Editing a minibinder against an arsenical resistance repressor family protein

The target is an arsenical resistance operon repressor family protein from [Mycoplasma] mobile, possibly just one domain of it. The site is largely helical, bringing a stretch near the N-terminus together with one near the C-terminus, and it mixes hydrophobic side chains with polar and charged ones. The starting binder, 87 residues long, meets it mainly with helices 1 and 3.

Target sequence: MKVTVTEFLKACSSDMKLRILVNFWDCKCNDTCVNEIVNKFKTSQANISQHLSGLKDMNIIVSKKDSRRRIYSINKDVRKTFDSLFKEIILHDDLNKWLCKCQNPEVS

Starting binder: GEEEEEEEDFSNLPEQRRIVLLFFRAFKKMIKKQGEKDLEKELEKYIEEAEEEEDFEDEEKIKKLLNKLFRVAEKFDKKMERKAKKN

Folding the sequences together gives this model.
Amino acid sequence: MKVTVTEFLKACSSDMKLRILVNFWDCKCNDTCVNEIVNKFKTSQANISQHLSGLKDMNIIVSKKDSRRRIYSINKDVRKTFDSLFKEIILHDDLNKWLCKCQNPEVS
Amino acid sequence: GEEEEEEEDFSNLPEQRRIVLLFFRAFKKMIKKQGEKDLEKELEKYIEEAEEEEDFEDEEKIKKLLNKLFRVAEKFDKKMERKAKKN
Repeated sequence: MKVTVTEFLKACSSDMKLRILVNFWDCKCNDTCVNEIVNKFKTSQANISQHLSGLKDMNIIVSKKDSRRRIYSINKDVRKTFDSLFKEIILHDDLNKWLCKCQNPEVS
Repeated sequence: GEEEEEEEDFSNLPEQRRIVLLFFRAFKKMIKKQGEKDLEKELEKYIEEAEEEEDFEDEEKIKKLLNKLFRVAEKFDKKMERKAKKN
């Protein structure tokens, strides 16, 4: 299923989903990265998991196993369609405050 | 629970409302590229009305404006789907 503009904008209008998308847009995120997000936003792992599941159901993010780890990333079609739109917004200083140290998940 | 956050987060956080309006202004550029002048005008009208309500004092008015903005997105998606079927 293609992700529509309506669905993408609905995800971006959710505070927690938007914070997740800001961190995932240019960063492949493993379980360690997700734990850093839980701590930074002072929420629960259950809450983050619910939002991740929602984003997966919307086909906005994908997950795959890499050895023993689960890696999350933005759906290729979503990135291709919405990168210009999303980049215009996340380059604002206010959204940079949401970035965690997971920009390089391979460095763990 | 979390399904309500998609609608309530937007209306409960002034910073979040500003960010969402920025997303709709970026979406207007997509509408313009597709030559959809009527949708572009409709979207601009609702964005301007929502920007004038940045104080967010009237929650009912803001919710109605946001619904109208998303309705424009739905109309755009339907038009793009029809164009894709023709090709």

None of these binders has been made or tested, so structures and binding outcomes alike are computed predictions. Each design is built on the best design so far and compared with it. Edits always refer to the binder.

1. R18→K/F76→W. In helix 1, R18 forms a salt bridge with target D94, and in helix 3, F76 rests against target V5. Together the edits give a predicted affinity that is conserved, and the starting binder stays in place. The tryptophan still covers V5, while the lysine finds no lasting partner. There seems to be room for a larger ring at 76, and little dependence on that salt bridge.

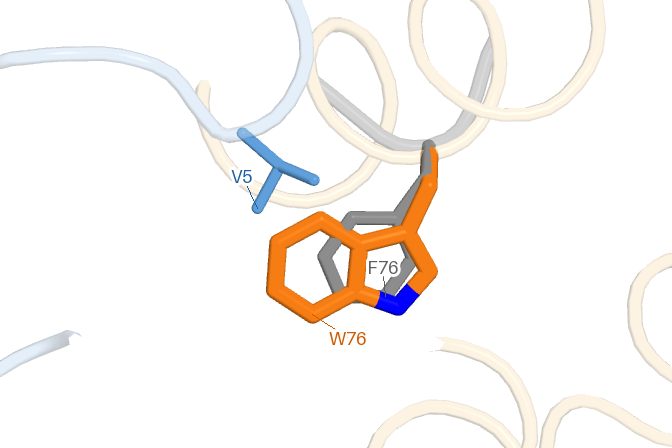
F76→W beside target V5, with the old side chain in gray, the new one in orange and target residues in blue. Each close-up shows one of several predicted models, with close polar atoms joined by dashes; only those that persist from model to model count as bonds in the text.

2. K29→Y/D77→V. K29, in helix 1, pairs with target E88. D77, in helix 3, lies against target T4 and V5 and hydrogen-bonds to both T4 and T6, as well as to the backbone of V5 and T6. Predicted binding is sharply reduced, and the pair is dropped. The variant cannot be placed reliably on the target. D77 looks like a cap for the exposed amides at the start of the target helix, a job valine cannot do, but the loss of K29's charge may also contribute.

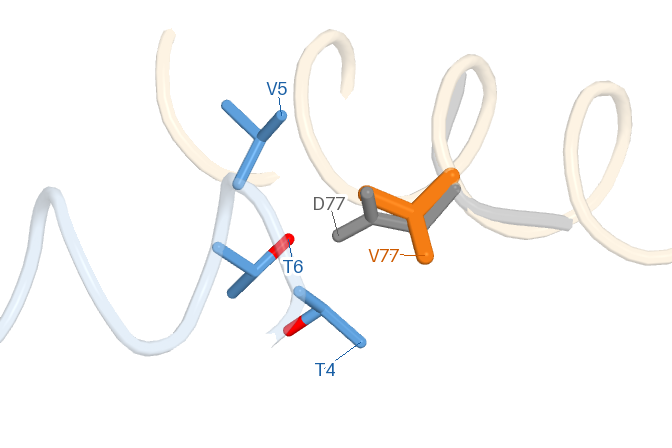
D77→V with target T4, V5 and T6, the variant overlaid on the earlier design's pose.

3. E74→D. This helix 3 glutamate touches target T6 and shares a backbone hydrogen bond with it. With aspartate, the modelled binder grips the target about the same, and the edit is not kept. The side-chain packing goes but the hydrogen bond remains, as one might expect of a main-chain interaction.

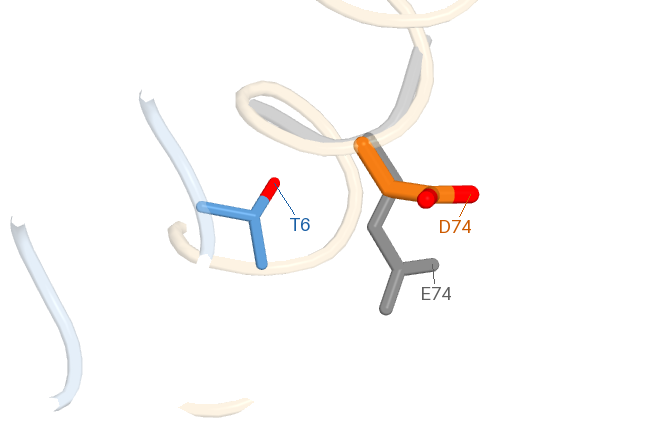
E74→D next to target T6.

4. E6→D. E6 sits in the binder's N-terminal loop and only grazes target S13, S14 and K17. We'd expect this variant to bind on par with the best design so far, which stands. The aspartate makes no persistent contact. Elsewhere, binder L22 and E15 come close to target D93, the latter an encounter of like charges, with no evident net effect.

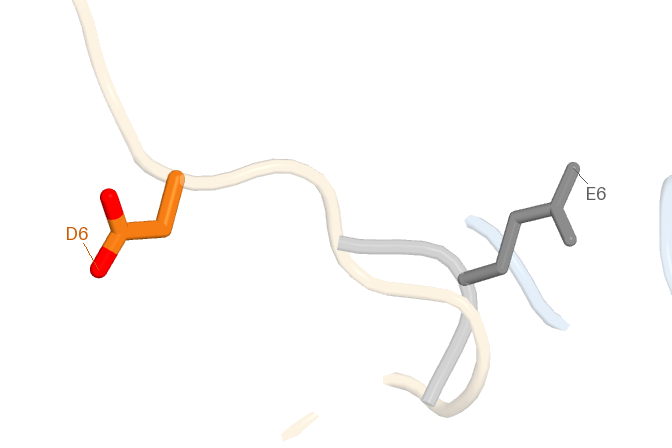
E6→D, with the old binder overlaid on the new pose and no target residue near enough to draw.

5. V20→I. The valine, in helix 1, leans on target S13. Isoleucine gives a computed affinity that is essentially unchanged, so valine stays. The new side chain meets the same serine, and its extra carbon apparently finds nothing useful to bury.

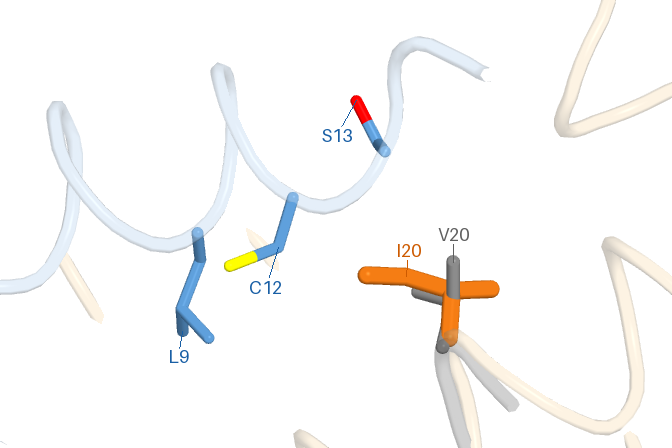
V20→I among target L9, C12 and S13.

6. F27→V. This helix 1 ring lies across target V5 and L9. Predicted binding is reduced, and F27 is retained. Valine reaches L9 but not V5, and the pose shifts, separating binder Q16, V20 and F23 from target D15, S13 and L85, respectively. The ring probably fills a hydrophobic space that helps seat the whole helix.

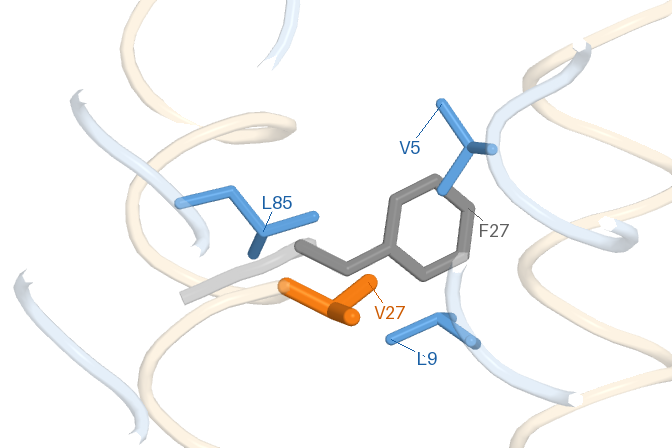
F27→V with target V5, L9 and L85.

7. E2→D/F27→Y. E2, in the N-terminal loop, has no regular partner on the target, while F27 covers target V5 and L9. With these edits, the binder is predicted to grip far worse, and neither is kept. No trustworthy bound arrangement emerges. A hydroxyl pushed into a tight hydrophobic patch would be costly, so tyrosine is the natural suspect, though this pair cannot establish that.

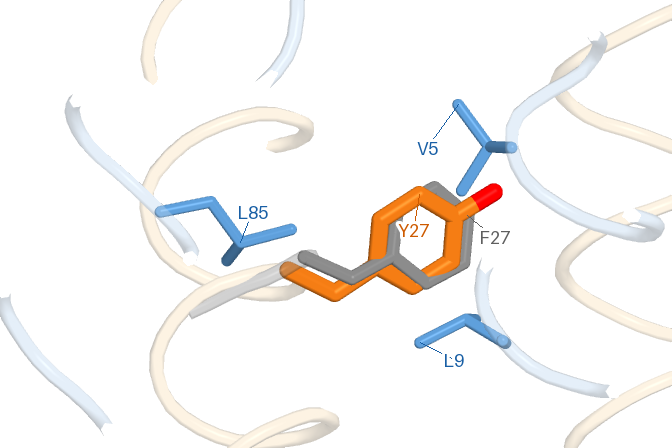
F27→Y with target V5, L9 and L85.

8. E15→D. In helix 1, E15 forms a salt bridge with target K97 but also sits near the like charge of target D94. We'd expect binding to match that of the best design so far, which is left as it is. The shorter side chain withdraws from both residues, perhaps giving up an attraction and a repulsion of similar weight.

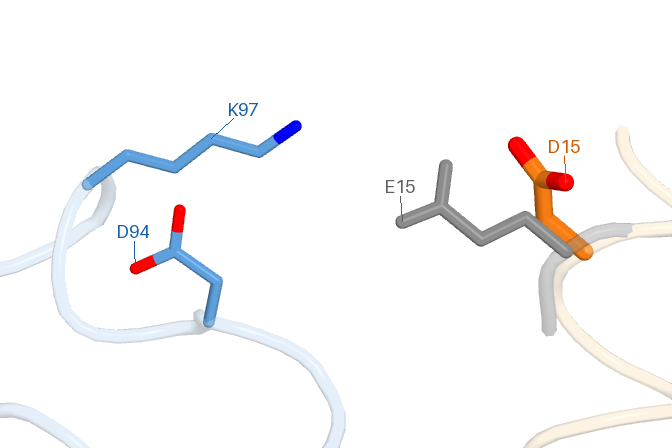
E15→D near target D94 and K97.

9. E15→I. The same glutamate, between target K97 and D94, now becomes hydrophobic. Predicted affinity is conserved, and E15 stays. The pose shifts, and the isoleucine just brushes target D15. Taken with design 8, this suggests that position 15 contributes little, charged or not.

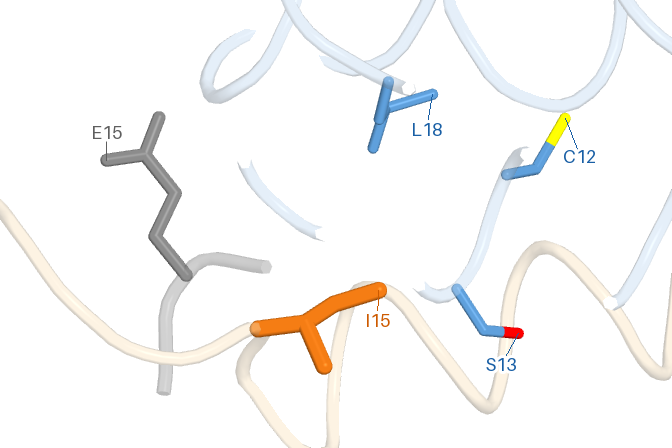
E15→I with target C12, S13 and L18, the old binder overlaid on the new pose.

10. D9→S/V20→I. Loop residue D9 touches target D15, and V20 touches target S13. Modelled binding is about unchanged, and the pair is set aside. The serine skims target S13 and S14, while the isoleucine keeps its contact with S13. Removing an acid from beside another acid might have helped, but this one seems too peripheral to matter.

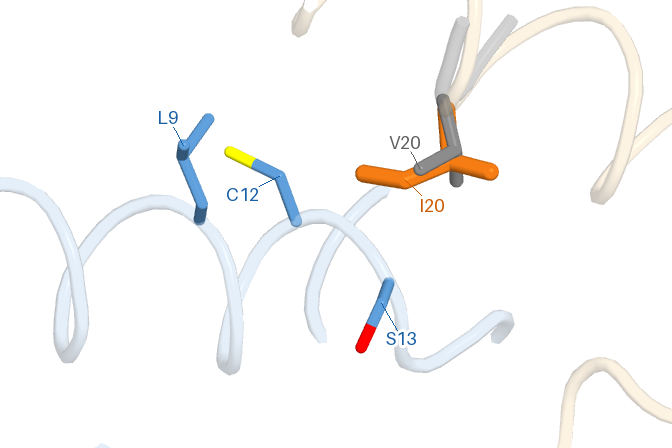
V20→I alongside target L9, C12 and S13.

11. L13→Y/R18→K. Both lie in helix 1, L13 against target D15 and R18 paired with target D94. This binder is predicted to hold the target about as well as before, and the edits are not adopted. Neither new side chain settles against the target, so both original contacts appear dispensable in this background.

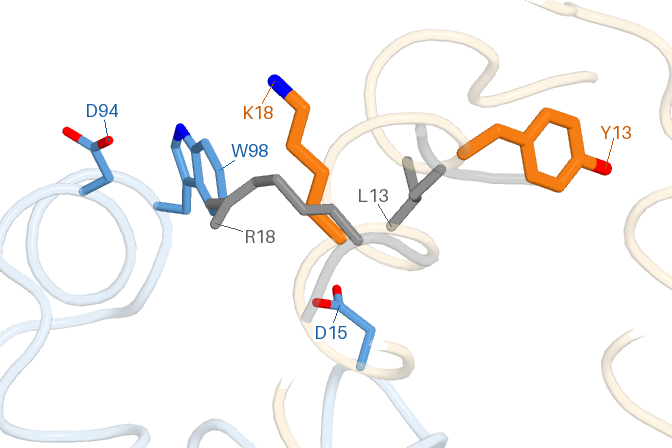
L13→Y/R18→K with target D15, D94 and W98.

12. F24→I. F24, in helix 1, contacts target L9. We'd expect weaker binding than for the best design so far, so the phenylalanine remains. Isoleucine falls short of L9, binder V20 leaves target S13, and binder F23 loses target L18 and F86. Binder E15 moves toward target R19, W98 and the like-charged D15. The ring may support the neighbouring packing as well as touching L9 itself.

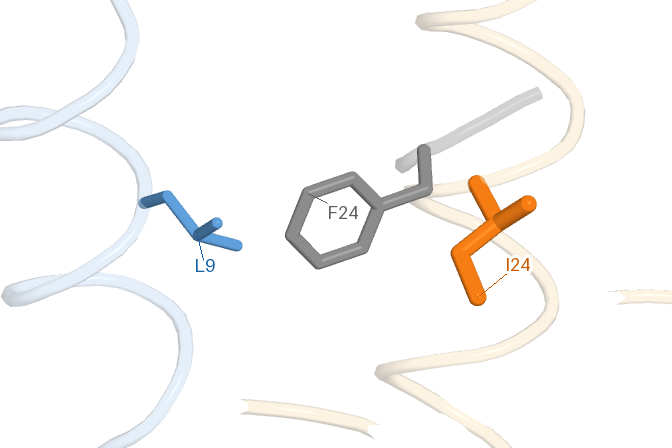
F24→I beside target L9.

13. E2→D. Here the loop glutamate, which has no consistent target contact, changes alone. The computed affinity is conserved, and the edit is not carried forward. Aspartate also stays clear of the target. That points to F27→Y as the cause of the large predicted loss in design 7.

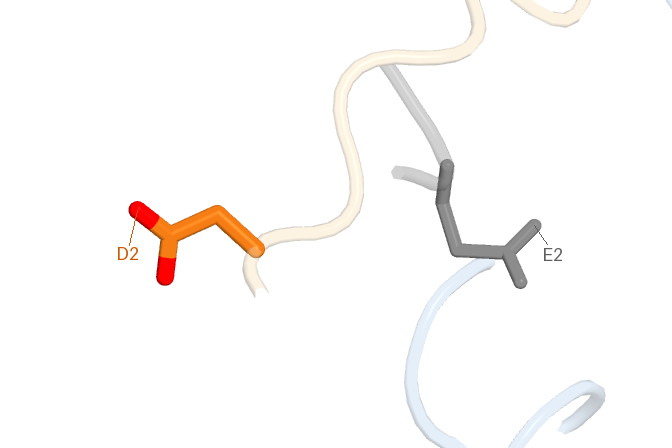
E2→D, with the old binder overlaid on the new pose and no target residue within drawing range.

14. L22→V/K83→R. L22, in helix 1, sits against target I89 and H92, whereas K83, in helix 3, does not engage the target. Predicted binding is improved, and this becomes the best design so far. Valine keeps both contacts, and arginine gains none. Binder M30 now reaches target V5, and binder F23 and L66 reach target S13, while Q16, V20 and F23 let go of target D15, S13 and L85, respectively. A smaller residue at 22 may let the helices settle differently, but the credit belongs to the pair.

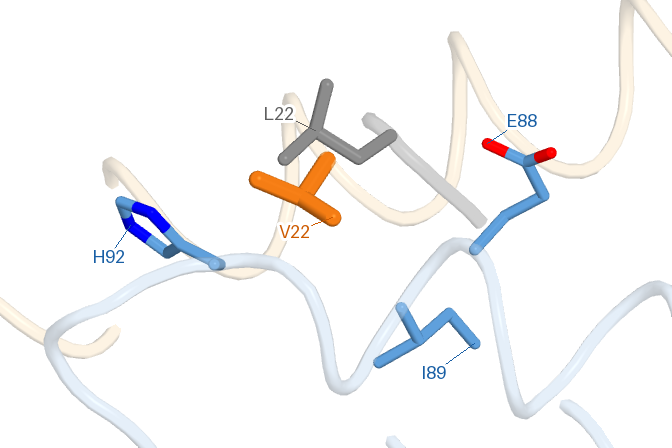
L22→V with target E88, I89 and H92.

15. E74→Y/D77→F. Both acids face target T6 from helix 3, and D77 also hydrogen-bonds to target T4 and the backbone of V5 and T6. With two aromatics here, the modelled grip is far worse, and the edits are discarded. The binder no longer has a dependable placement. Phenylalanine cannot supply the aspartate's hydrogen bonds, and either ring could crowd the site. As in design 2, loss of D77 is a plausible cause but is not isolated.

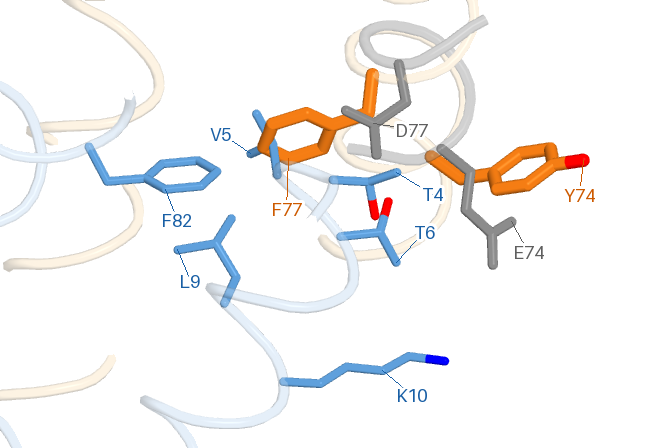
E74→Y/D77→F near target T4, V5, T6 and L9, the variant overlaid on the earlier design's pose.

16. V22→A/F23→L. In helix 1, V22 contacts target I89 and H92, and F23 contacts target C12, S13, L18 and I89. We'd expect binding on par with the best design so far, which remains design 14. Alanine is only just in reach of its partners, and leucine keeps all but L18. Binder A26 closes onto I89, perhaps compensating, while binder D77 loses its hydrogen bond to target T4.

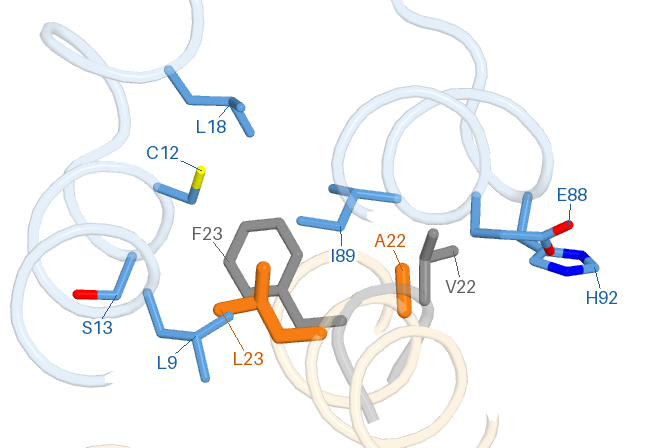
V22→A/F23→L with target C12, S13, L18, I89 and H92.

17. F70→L. This helix 3 ring lies over target L9 and K10. Leucine gives a predicted affinity that is severely compromised, so F70 stays. The leucine touches the same residues. Binder F23 trades target S13 for L9, M30 loses target V5, and A26 gains target L85. These changes hardly explain so large a drop, though a broad, flat ring may fit here in a way that a branched chain cannot.

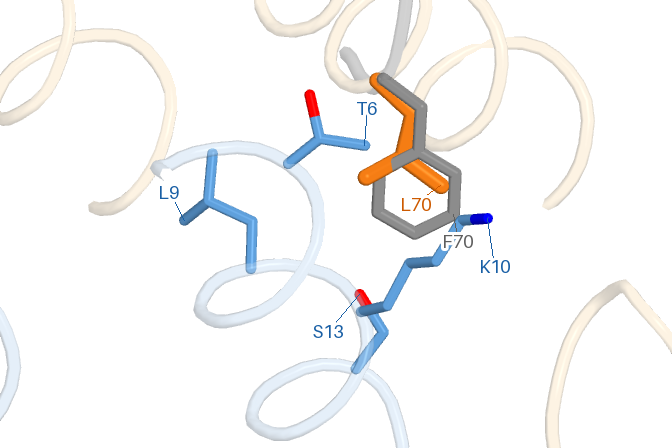
F70→L with target T6, L9, K10 and S13.

18. I19→R. In the current pose, this helix 1 isoleucine makes only glancing contact with target L18. Predicted binding is improved, and the edit is carried forward with those of design 14. Arginine lays its aliphatic stem against L18 and forms salt bridges with target D15 and D93. It probably suits the spot because it can cross a hydrophobic surface and deliver positive charge to the acids beyond.

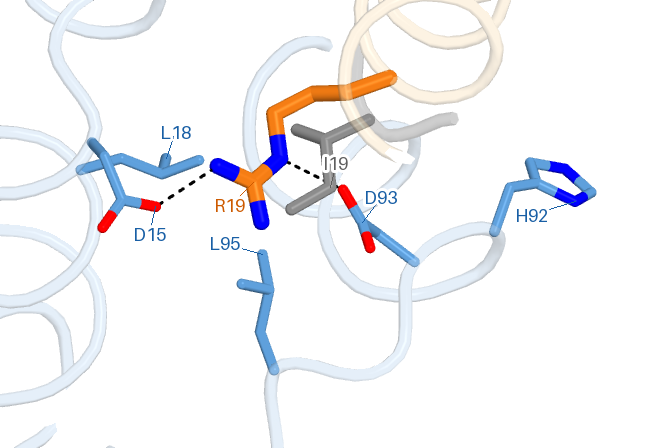
I19→R with target D15, L18 and D93.

19. F23→L/E57→L. F23 now touches target C12, S13 and I89, while E57 sits in a binder loop without a target partner. With these edits, the binder is predicted to grip about the same, and they are not kept. L23 preserves the ring's contacts and L57 makes none, though binder M30 loses target F82. As in design 16, position 23 seems not to need an aromatic.

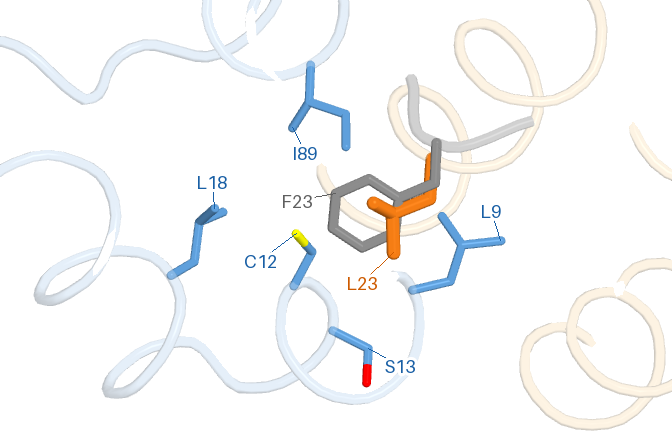
F23→L with target L9, C12, S13, L18 and I89.

The best overall is design 18, carrying I19→R/L22→V/K83→R. It is predicted to bind better than the starting design, and its interface is modelled with confidence.

Final binder: GEEEEEEEDFSNLPEQRRRVLVFFRAFKKMIKKQGEKDLEKELEKYIEEAEEEEDFEDEEKIKKLLNKLFRVAEKFDKKMERRAKKN

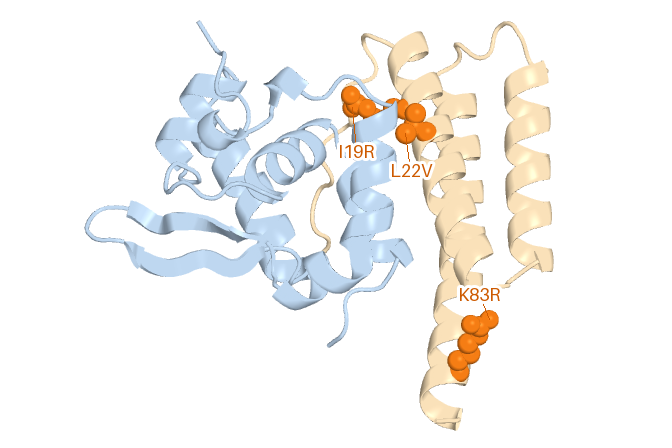
The final complex, with the target in pale blue, the binder in pale orange and the side chains that differ from the start as orange spheres.

For this target, the predictions favor a close hydrophobic fit over its V5 and L9, with phenylalanine at binder positions 27 and 70. Phenylalanine is also preferred at 24, although its role may be indirect, since it is not among the final contacts. Smaller aliphatic residues at these positions are best avoided, as is tyrosine at 27. Next to this patch, the predictions favor keeping binder D77 to hydrogen-bond with target T4 to T6. Both designs that made it hydrophobic fared very badly, though each carried a second edit, and one of them also removed the salt bridge from binder K29 to target E88.

Toward the acidic side of the site, the predictions favor arginine at binder position 19, reaching target D15 and D93. Valine at 22, facing target I89 and H92, is favored in combination with R83. There is more latitude elsewhere: position 23 accepts leucine, 20 isoleucine, 74 aspartate and 76 tryptophan, while the edits tried at 13, 15, 18 and in the binder's loops bring little predicted change.